Engineer: An arginine between two cysteines marks this site on a glutaredoxin domain-containing protein from Clostridiaceae. The binder is an antibody Fv.

The target sequence is MKYLLITSKGCNRCEIAKKLLEENGMEFKEVDAFSPEGIDAILTYNTNTNPAIIDTINKRVYSISEFREFIRLKNI

The starting design is VH: EVKLLESGGGLVQPGGSQKLSCAASGFTFLVSFMSWVRQAPGKGLEWIGEIDGDGRFTNYTPSLKDKFIISRDNAKNTLYLQMSKVRSEDTALYYCARDDDYVLDYWGQGTTLTVSS VL: DIVMTQAAFSNPVTLGTSASISCRSSKSLLDYHGNDDLYWYLQKPGQSPQLLIYQGSKRFSGVPDRFSSSGSGTDFTLRISRVEAEDVGVYYCAQALENPVTFGGGTKLEIK

The predicted pose of the binder on its target:
């Protein structure tokens, strides 16, 4: 999996992040923030947004806005 | 520099409708969440709601949900607030703000809506 | 909704001394990253609000270090050291842990 999508229950913006990854053809795994895998990812990548989008190959972390900007710049 | 400018306020009759605008510049508008906040005369701040970068997701203060519609036109770098069935308690200064992960880091000057009695 | 509570007025302060503004939330603002989802805004007379502090204690770009926020969970204090005349205005705390975003009622800082 290239991407991890860190989410939590009751997250209003998490569906936006999921659709953004899907619409751009990204291979991802959705991971609950409170699961062991989620806790490990949060600590390993030092995430600070909900949701958090993690590129595991390039070791980059994005908020939704940051990921939209990344996609925008990539398409130029 | 980030700039936000609200417009479209003025005097409105009770039960009427109004659409406010917020012109944005100095940042990549189409990737940013945006919020509307209002302030009644002599009162504090009340968050109305937000909209995502492409405009497909909106979220509102629940008690205001049926009164307001937030929209955006990314080709014009403009945010909108549509109001319906306005009442005297909707008299307020209306601000738009840039929303960076719920951080409202830049605010416009506001536009005043006055609902006549 | 999370209720944010502030006193409407601070004690008047002498220029160059310190002021403190309290904010209490009805629920802990600590998120799963270990940050308090607390914000401070200043509204100077006749102006729109401006961000001072975000994520509990982080100063926004351009905000002097004489502004600091302390506390955790439900009780927070904004401290302004060496108060200047330009610091006059209404200070709002806010939370964004849960929908809707809510503000405190605002605390007016007055100079003696």
């Amino acid at each position: 999996m290239k991407y991890l999508l860190i989410t939590s229950k009751g997250c209003n913006r998490c569906e936006i992040a999921k659709k953004l990854l899907e619409e751009n053809g990204m291979e991802f795994k959705e991971v609950d923030a409170f699961s062991p895998e989620g806790i490990d990812a949060i600590l390993t990548y030092n995430t600070n947004t909900n949701p958090a989008i993690i590129d595991t190959i390039n070791k980059r972390v994005y908020s939704i806005s940051e990921f939209r900007e990344f996609i925008r710049l990539k398409n130029i | 520099e980030v700039k936000l400018l609200e417009s479209g306020g003025g005097l409105v009759q009770p039960g009427g409708s109004q659409k406010l605008s917020c012109a944005a510049s100095g940042f990549t508008f189409l990737v940013s969440f945006m919020s509307w906040v209002r302030q009644a005369p002599g009162k504090g701040l009340e968050w109305i709601g937000e909209i995502d970068g492409d405009g497909r997701f909106t979220n509102y203060t629940p008690s205001l949900k049926d009164k307001f519609i937030i929209s955006r036109d990314n080709a014009k770098n403009t945010l909108y607030l549509q109001m319906s069935k306005v009442r005297s308690e909707d008299t307020a200064l209306y601000y738009c703000a840039r929303d960076d992960d719920y951080v409202l880091d830049y605010w416009g000057q506001g536009t005043t809506l006055t609902v006549s009695s | 909704d999370i209720v944010m509570t502030q006193a409407a007025f601070s004690n008047p302060v002498t220029l160059g001394t310190s002021a403190s503004i309290s904010c209490r939330s009805s629920k802990s603002l600590l998120d799963y990253h270990g940050n308090d989802d607390l914000y401070w805004y200043l509204q100077k007379p006749g102006q729109s609000p401006q961000l001072l502090i975000y994520q509990g204690s982080k100063r926004f770009s351009g905000v002097p270090d004489r502004f600091s926020s302390s506390g955790s969970g439900t009780d927070f204090t904004l401290r302004i050291s060496r108060v200047e005349a330009e610091d006059v205005g209404v200070y709002y705390c806010a939370q964004a842990l849960e929908n809707p975003v809510t503000f405190g009622g605002g605390t007016k800082l007055e100079i003696k």

How do they meet?

Analyst: All structures and binding outcomes here are computed predictions, not measurements. Numbering is sequential along each chain. I label binder residues heavy or light; the rest are the target's.

That arginine, Arg13, forms salt bridges with heavy Glu50 and Asp99 and lies against heavy Phe33 and Tyr102. Heavy CDR-H2 covers Ile16 and pairs charges with Arg68 and Glu23, while CDR-H1 meets the helix bearing Ser65 and Arg72. Light CDR-L1 reaches the loops around Phe34 and Asn50.

Engineer: Each step is compared with the working design, the best so far. Do heavy E50D and F57L make a tighter or looser binder?

Analyst: Looser, by prediction. Heavy Asp50 keeps the Arg13 salt bridge, while heavy Leu57 keeps Ile16 but loses the phenylalanine's contact with Asn12. Either shorter side chain could be responsible.

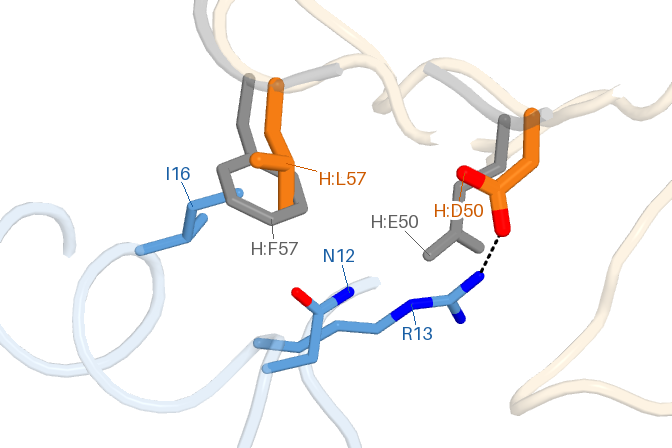
Heavy E50D and F57L by Asn12, Arg13 and Ile16, with old side chains gray, new ones orange and target residues blue. Throughout, dashed lines are the polar contacts of just the one model drawn; the discussion ignores those that don't recur across predictions.

Engineer: Do heavy F57Y and light H33N tighten or loosen the complex?

Analyst: They tighten the modelled complex, and both enter the working design. Heavy Tyr57 stays on Ile16 but leaves Asn12. Light Asn33 keeps the histidine's hydrogen bond to Thr47 and trades a backbone bond there for one at Thr49. A small amide may suit this polar loop, though the swaps share the credit.

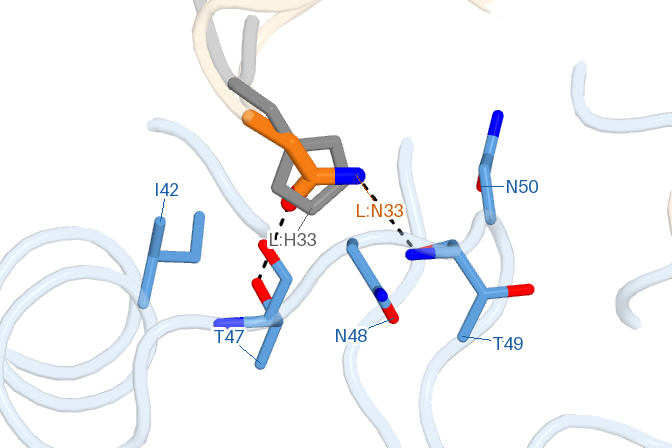
Light H33N beside Thr47, Asn48 and Thr49.

Engineer: What is the expected effect of heavy L30Y?

Analyst: It is expected to diminish binding. Heavy Leu30 only grazes Arg68 and Arg72, and tyrosine settles against Arg72. However, heavy Asp101 loses Thr49 and heavy Asp54 nears the like-charged Glu23, so the ring may disturb the wider fit.

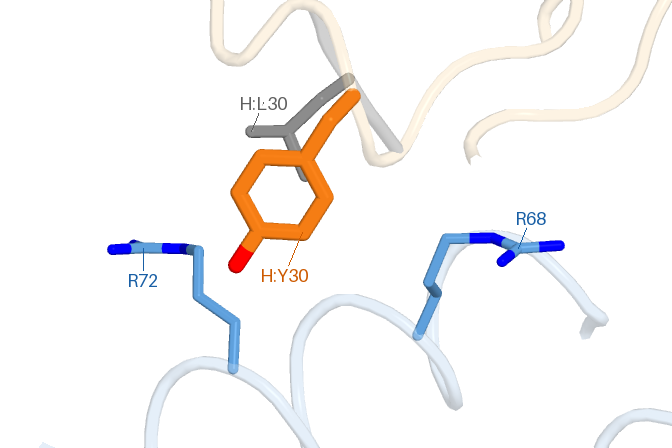
Heavy L30Y near Arg68 and Arg72.

Engineer: Would heavy V103T destabilise the complex?

Analyst: No, the model has it stabilised, so we carry it forward. Neither valine nor threonine at this CDR-H3 position makes lasting contact with the target, leaving the gain unexplained by contacts.

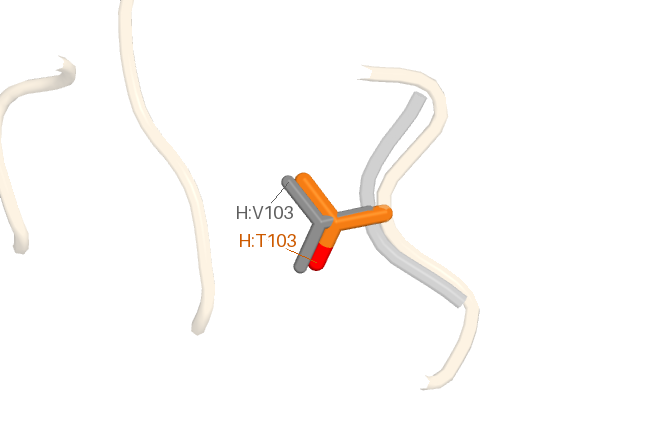
Heavy V103T, with no target residue close enough to draw.

Engineer: With heavy Y57M, would binding get stronger?

Analyst: No, it is predicted to weaken sharply. In the working design, heavy Tyr57 now hydrogen-bonds to the Asn12 backbone while resting on Ile16. Methionine keeps only Ile16, suggesting that a flexible, nonpolar chain poorly replaces a ring with a hydroxyl.

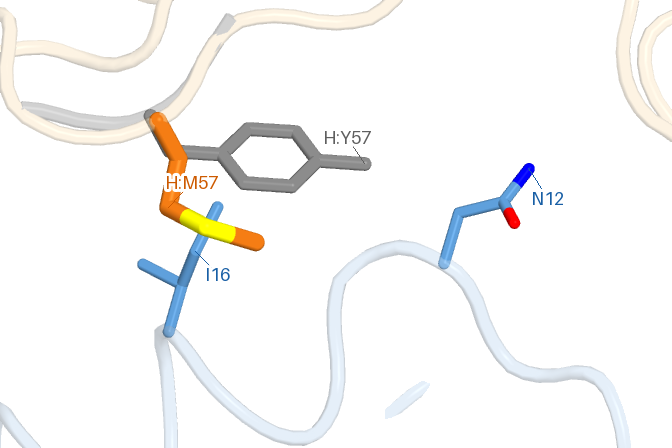
Heavy Y57M beside Asn12 and Ile16.

Engineer: With heavy Thr103 in place, is heavy L30Y tighter or looser?

Analyst: Much looser in the prediction. Heavy Leu30 already reaches Arg72 here, so tyrosine adds no partner, and heavy Thr28 loses its own contact with that arginine. The ring may crowd its neighbour out.

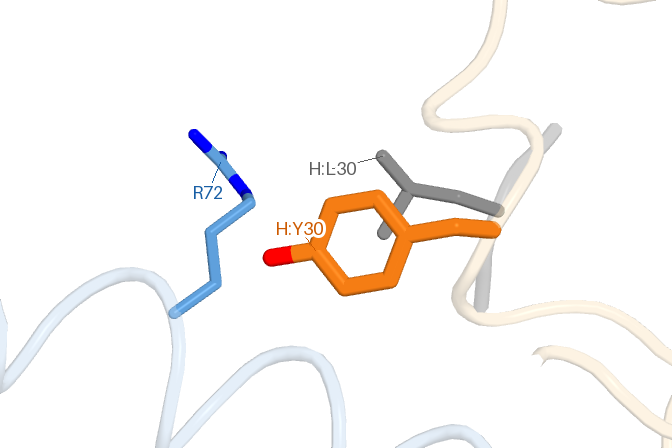
Heavy L30Y against Arg72.

Engineer: What does heavy D54R do to the complex?

Analyst: It greatly loosens the modelled complex. Heavy Asp54 forms a salt bridge with Arg68, and putting a positive charge there plausibly brings repulsion. The variant has no reliably predicted placement, so its contacts are uncertain.

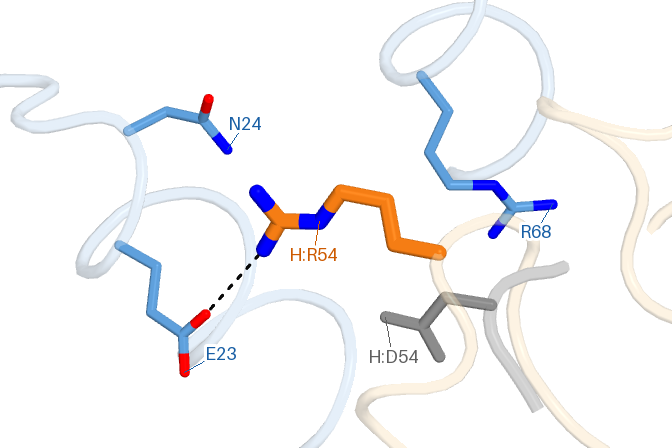
Heavy D54R near Glu23, Asn24 and Arg68.

Engineer: What should we expect from heavy Y57Q?

Analyst: Diminished binding is expected. Glutamine touches Ile16 but lacks the tyrosine's bond to the Asn12 backbone. Elsewhere, heavy Tyr102 gains a bond to the Asn50 backbone, while heavy Asp54 approaches Glu23. Polarity alone apparently cannot replace the ring.

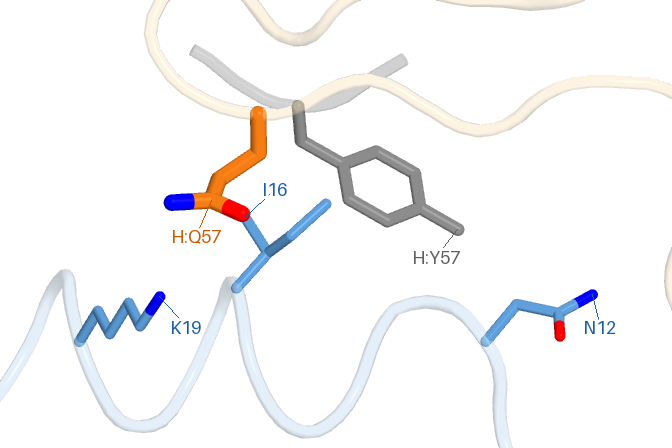
Heavy Y57Q among Asn12, Ile16 and Lys19.

Engineer: Is heavy N59F likely to destabilise the complex?

Analyst: No, it is predicted to stabilise it, and it joins the working design. Heavy Asn59 hardly reaches Asn12, whereas phenylalanine lies against it, probably filling spare room with a broad surface. Heavy Tyr102 also gains a hydrogen bond to the Asn50 backbone.

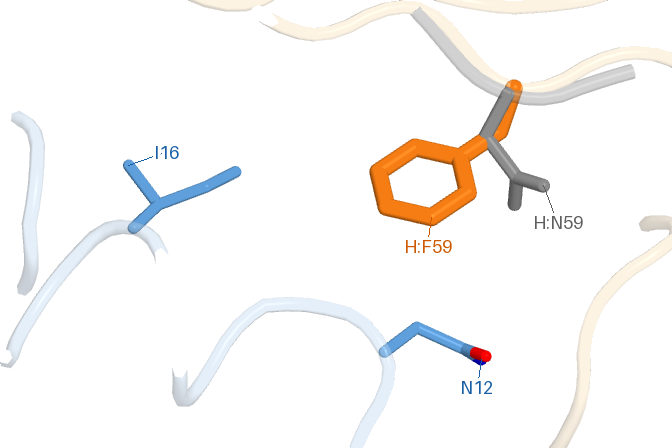
Heavy N59F near Asn12 and Ile16.

Engineer: Would heavy Y57F with F59N strengthen binding?

Analyst: No, the model says it weakens. Heavy Tyr57 now touches Ile16 and Lys19 and hydrogen-bonds to the lysine; phenylalanine keeps the packing without the bond. Heavy Asn59 largely gives up Asn12, and heavy Tyr102 moves its hydrogen bond from Asn50 to Arg13. This undoes the previous gain as well, so the hydroxyl's own worth remains unclear.

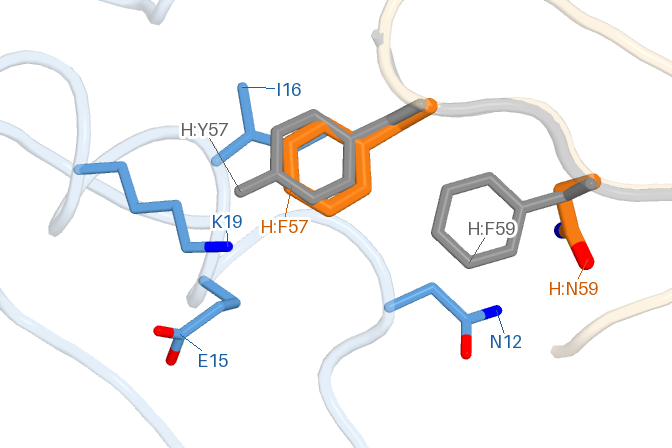
Heavy Y57F and F59N by Asn12, Glu15, Ile16 and Lys19.

Engineer: Is the variant with heavy F33Y and G53E tighter or looser?

Analyst: Far looser, as computed. Heavy Glu53 makes a salt bridge to Arg68, which glycine only skims, but heavy Tyr33 loses Ile64 and the binder shifts. Heavy Val31 loses Ser65 and Arg68, and heavy Thr28 loses Arg72. New contacts with Asn12, Glu15 and Glu23 do not compensate. Either addition may overfill a snug region.

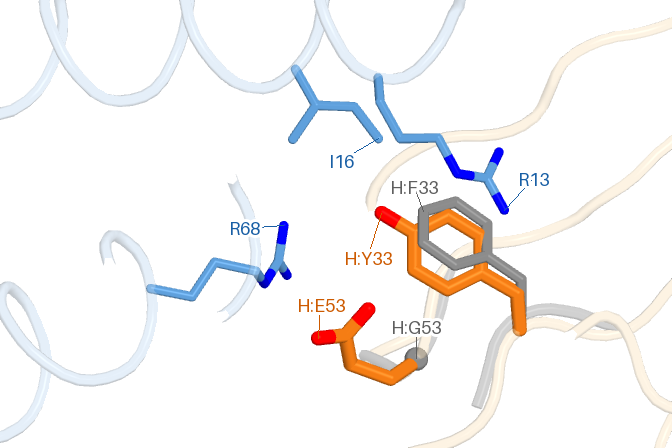
Heavy F33Y and G53E by Arg13, Ile16 and Arg68, with the old binder laid onto the new pose.

Engineer: Does heavy D54P tighten or loosen the complex?

Analyst: Neither; the modelled complex is about as tight, and we keep the aspartate. Proline gives up the salt bridge but still touches Arg68, and heavy Thr28 picks up Glu69. The negative charge seems dispensable here, although arginine fares badly.

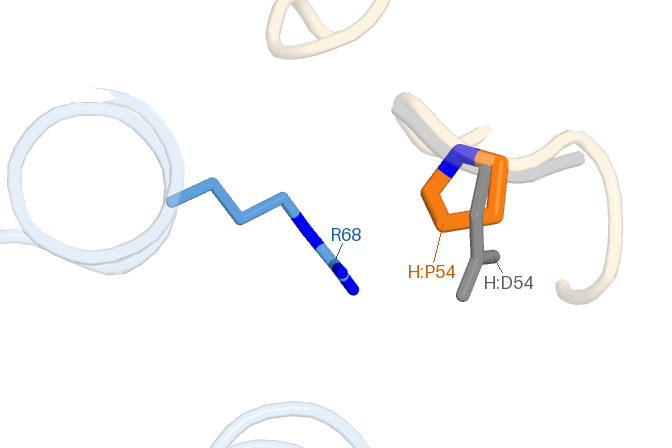
Heavy D54P beside Arg68.

Engineer: What is the expected effect of heavy V31E with light Y32M?

Analyst: Binding is expected to fall steeply. Heavy Glu31 keeps the backbone bond to Ser65 and pairs with Arg72, but leaves Arg68 and sits near the negative Glu69. Light Met32 loses the tyrosine's contacts with Ser8, Phe34 and Ile42 and its hydrogen bond to Asn50. Heavy Thr28 also loses Arg72, and heavy Tyr102 its Asn50 bond. Both repulsion and thinner packing could contribute.

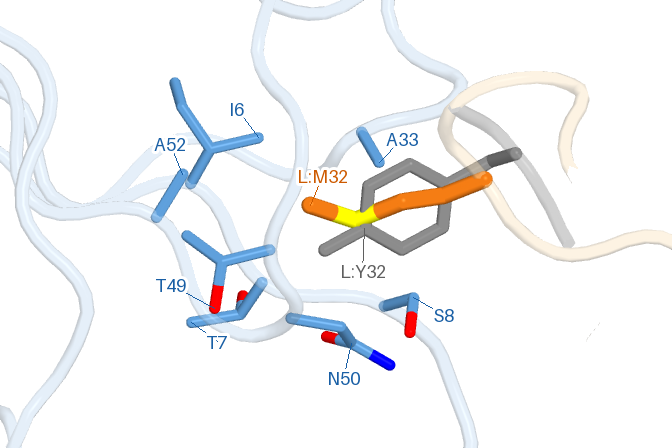
Light Y32M among Ile6, Ser8, Ala33 and Asn50.

Engineer: Would light N99G destabilise the complex?

Analyst: No, predicted stability stays about the same, so the working design stands. Light Asn99 in CDR-L3 touches Asn12 and glycine scarcely does, suggesting that this contact contributes little.

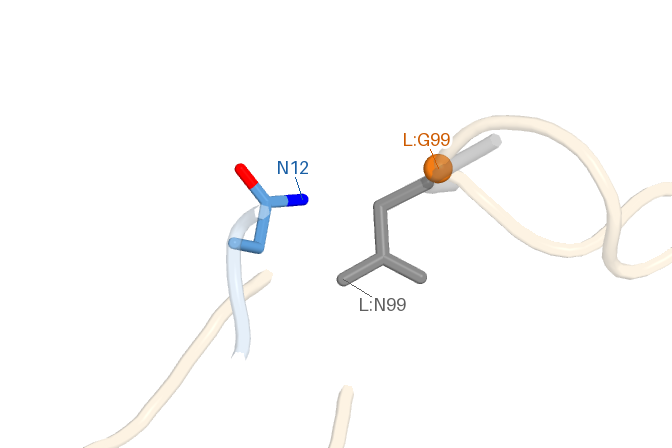
Light N99G next to Asn12.

Engineer: Would binding get stronger with heavy V31L?

Analyst: No, it would weaken, by the model's account. Leucine keeps the backbone bond to Ser65 and the contacts with Arg68 and Glu69, but heavy Thr28 loses Arg72 and heavy Phe59 loses Asn12. The longer side chain may nudge the binder out of place.

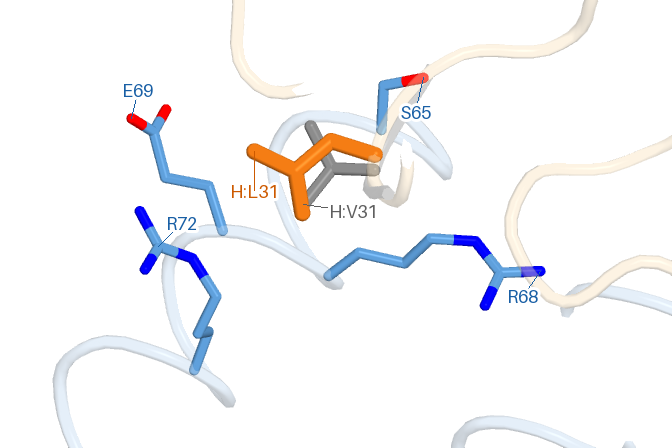
Heavy V31L by Ser65, Arg68, Glu69 and Arg72.

Engineer: Do heavy E50Q and light Y32E give a tighter or looser binder?

Analyst: Neither; predicted affinity roughly matches, and we adopt neither swap. Heavy Gln50 replaces the Arg13 salt bridge with a hydrogen bond. Light Glu32 loses Ile6 and Ser8 but keeps Ala33, Phe34, Ile42 and the Asn50 bond. Heavy Asp101 gains Thr49 as heavy Phe59 loses Asn12. Preserved hydrogen bonding may explain the tolerance, though opposing effects could cancel.

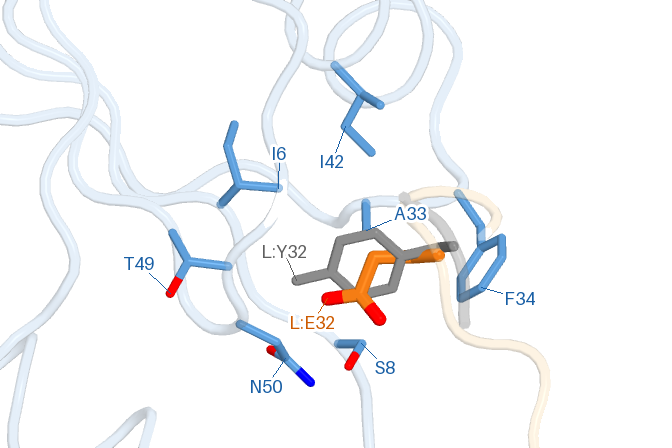
Light Y32E among Ala33, Phe34, Ile42 and Asn50.

Engineer: How do heavy G53F and Y57L affect the complex?

Analyst: They loosen it greatly in the model. Where glycine leaves room, heavy Phe53 touches Ile16, Leu20, Ile64 and Arg68. Yet heavy Phe33 loses Ile64, heavy Asp52 its Arg68 salt bridge, and heavy Val31 its Ser65 bond. The ring seems to displace existing partners, but heavy Leu57 also forfeits Lys19, so the cause is not isolated.

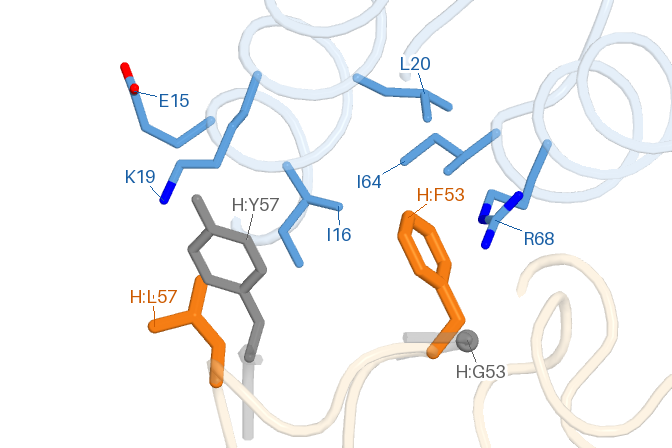
Heavy G53F and Y57L by Ile16, Lys19, Leu20, Ile64 and Arg68.

Engineer: What do you expect from heavy Y102R with light N99D?

Analyst: Little effect on binding is expected, and the working design stays. Heavy Arg102 still touches Arg13, but brings like charges together and drops the bond to the Asn50 backbone. Light Asp99 turns a simple contact with Asn12 into a hydrogen bond, which may offset that.

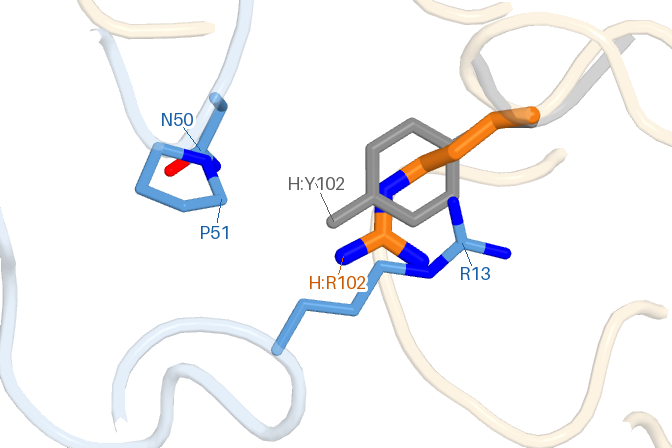
Heavy Y102R beside Arg13, Asn50 and Pro51.

Engineer: Which design comes out best overall?

Analyst: The one carrying heavy F57Y, N59F and V103T with light H33N. It is predicted to bind far better than the start, with a confidently modelled interface.

Its sequence is VH: EVKLLESGGGLVQPGGSQKLSCAASGFTFLVSFMSWVRQAPGKGLEWIGEIDGDGRYTFYTPSLKDKFIISRDNAKNTLYLQMSKVRSEDTALYYCARDDDYTLDYWGQGTTLTVSS VL: DIVMTQAAFSNPVTLGTSASISCRSSKSLLDYNGNDDLYWYLQKPGQSPQLLIYQGSKRFSGVPDRFSSSGSGTDFTLRISRVEAEDVGVYYCAQALENPVTFGGGTKLEIK

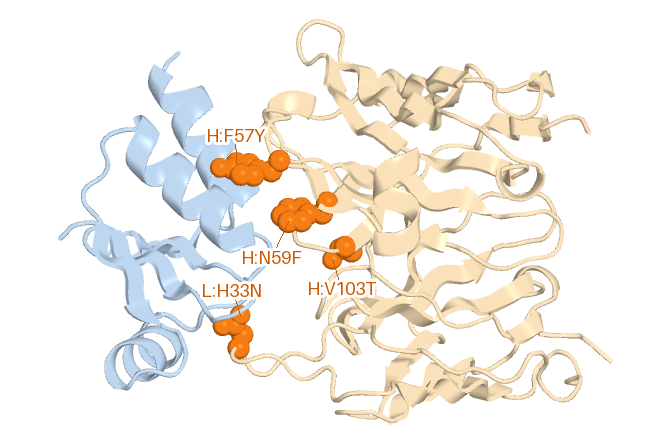
The whole final complex, with the target pale blue, the binder pale orange and side chains that differ from the start as orange spheres.

Engineer: So what does this target want from a binder?

Analyst: The predictions favor surrounding Arg13 with acidic or hydrogen-bonding groups, as heavy Glu50 and Asp99 do, with heavy Phe33 bridging to Ile16 and Ile64. Along the helix bearing Ile16 they favor aromatics, with heavy Tyr57 at Ile16 and Lys19 and heavy Phe59 by Asn12. Arg68 is met by heavy Asp52 and Asp54, though the latter can be proline, and Glu23 by heavy Arg56.

On the light chain, they favor Asn33 along the Thr47 loop and a side chain at position 32 that reaches Phe34 and Ile42 while hydrogen-bonding to Asn50. Heavy Thr103 is favored without a steady contact.

They disfavor arginine at heavy 54, methionine or glutamine at heavy 57, and larger residues in place of heavy Leu30 and Val31. Heavy Gly53 is probably best kept, although its replacements come only in paired swaps. Near Ser65, Arg68 and Arg72, the predictions favor compact side chains that leave their neighbours' contacts intact.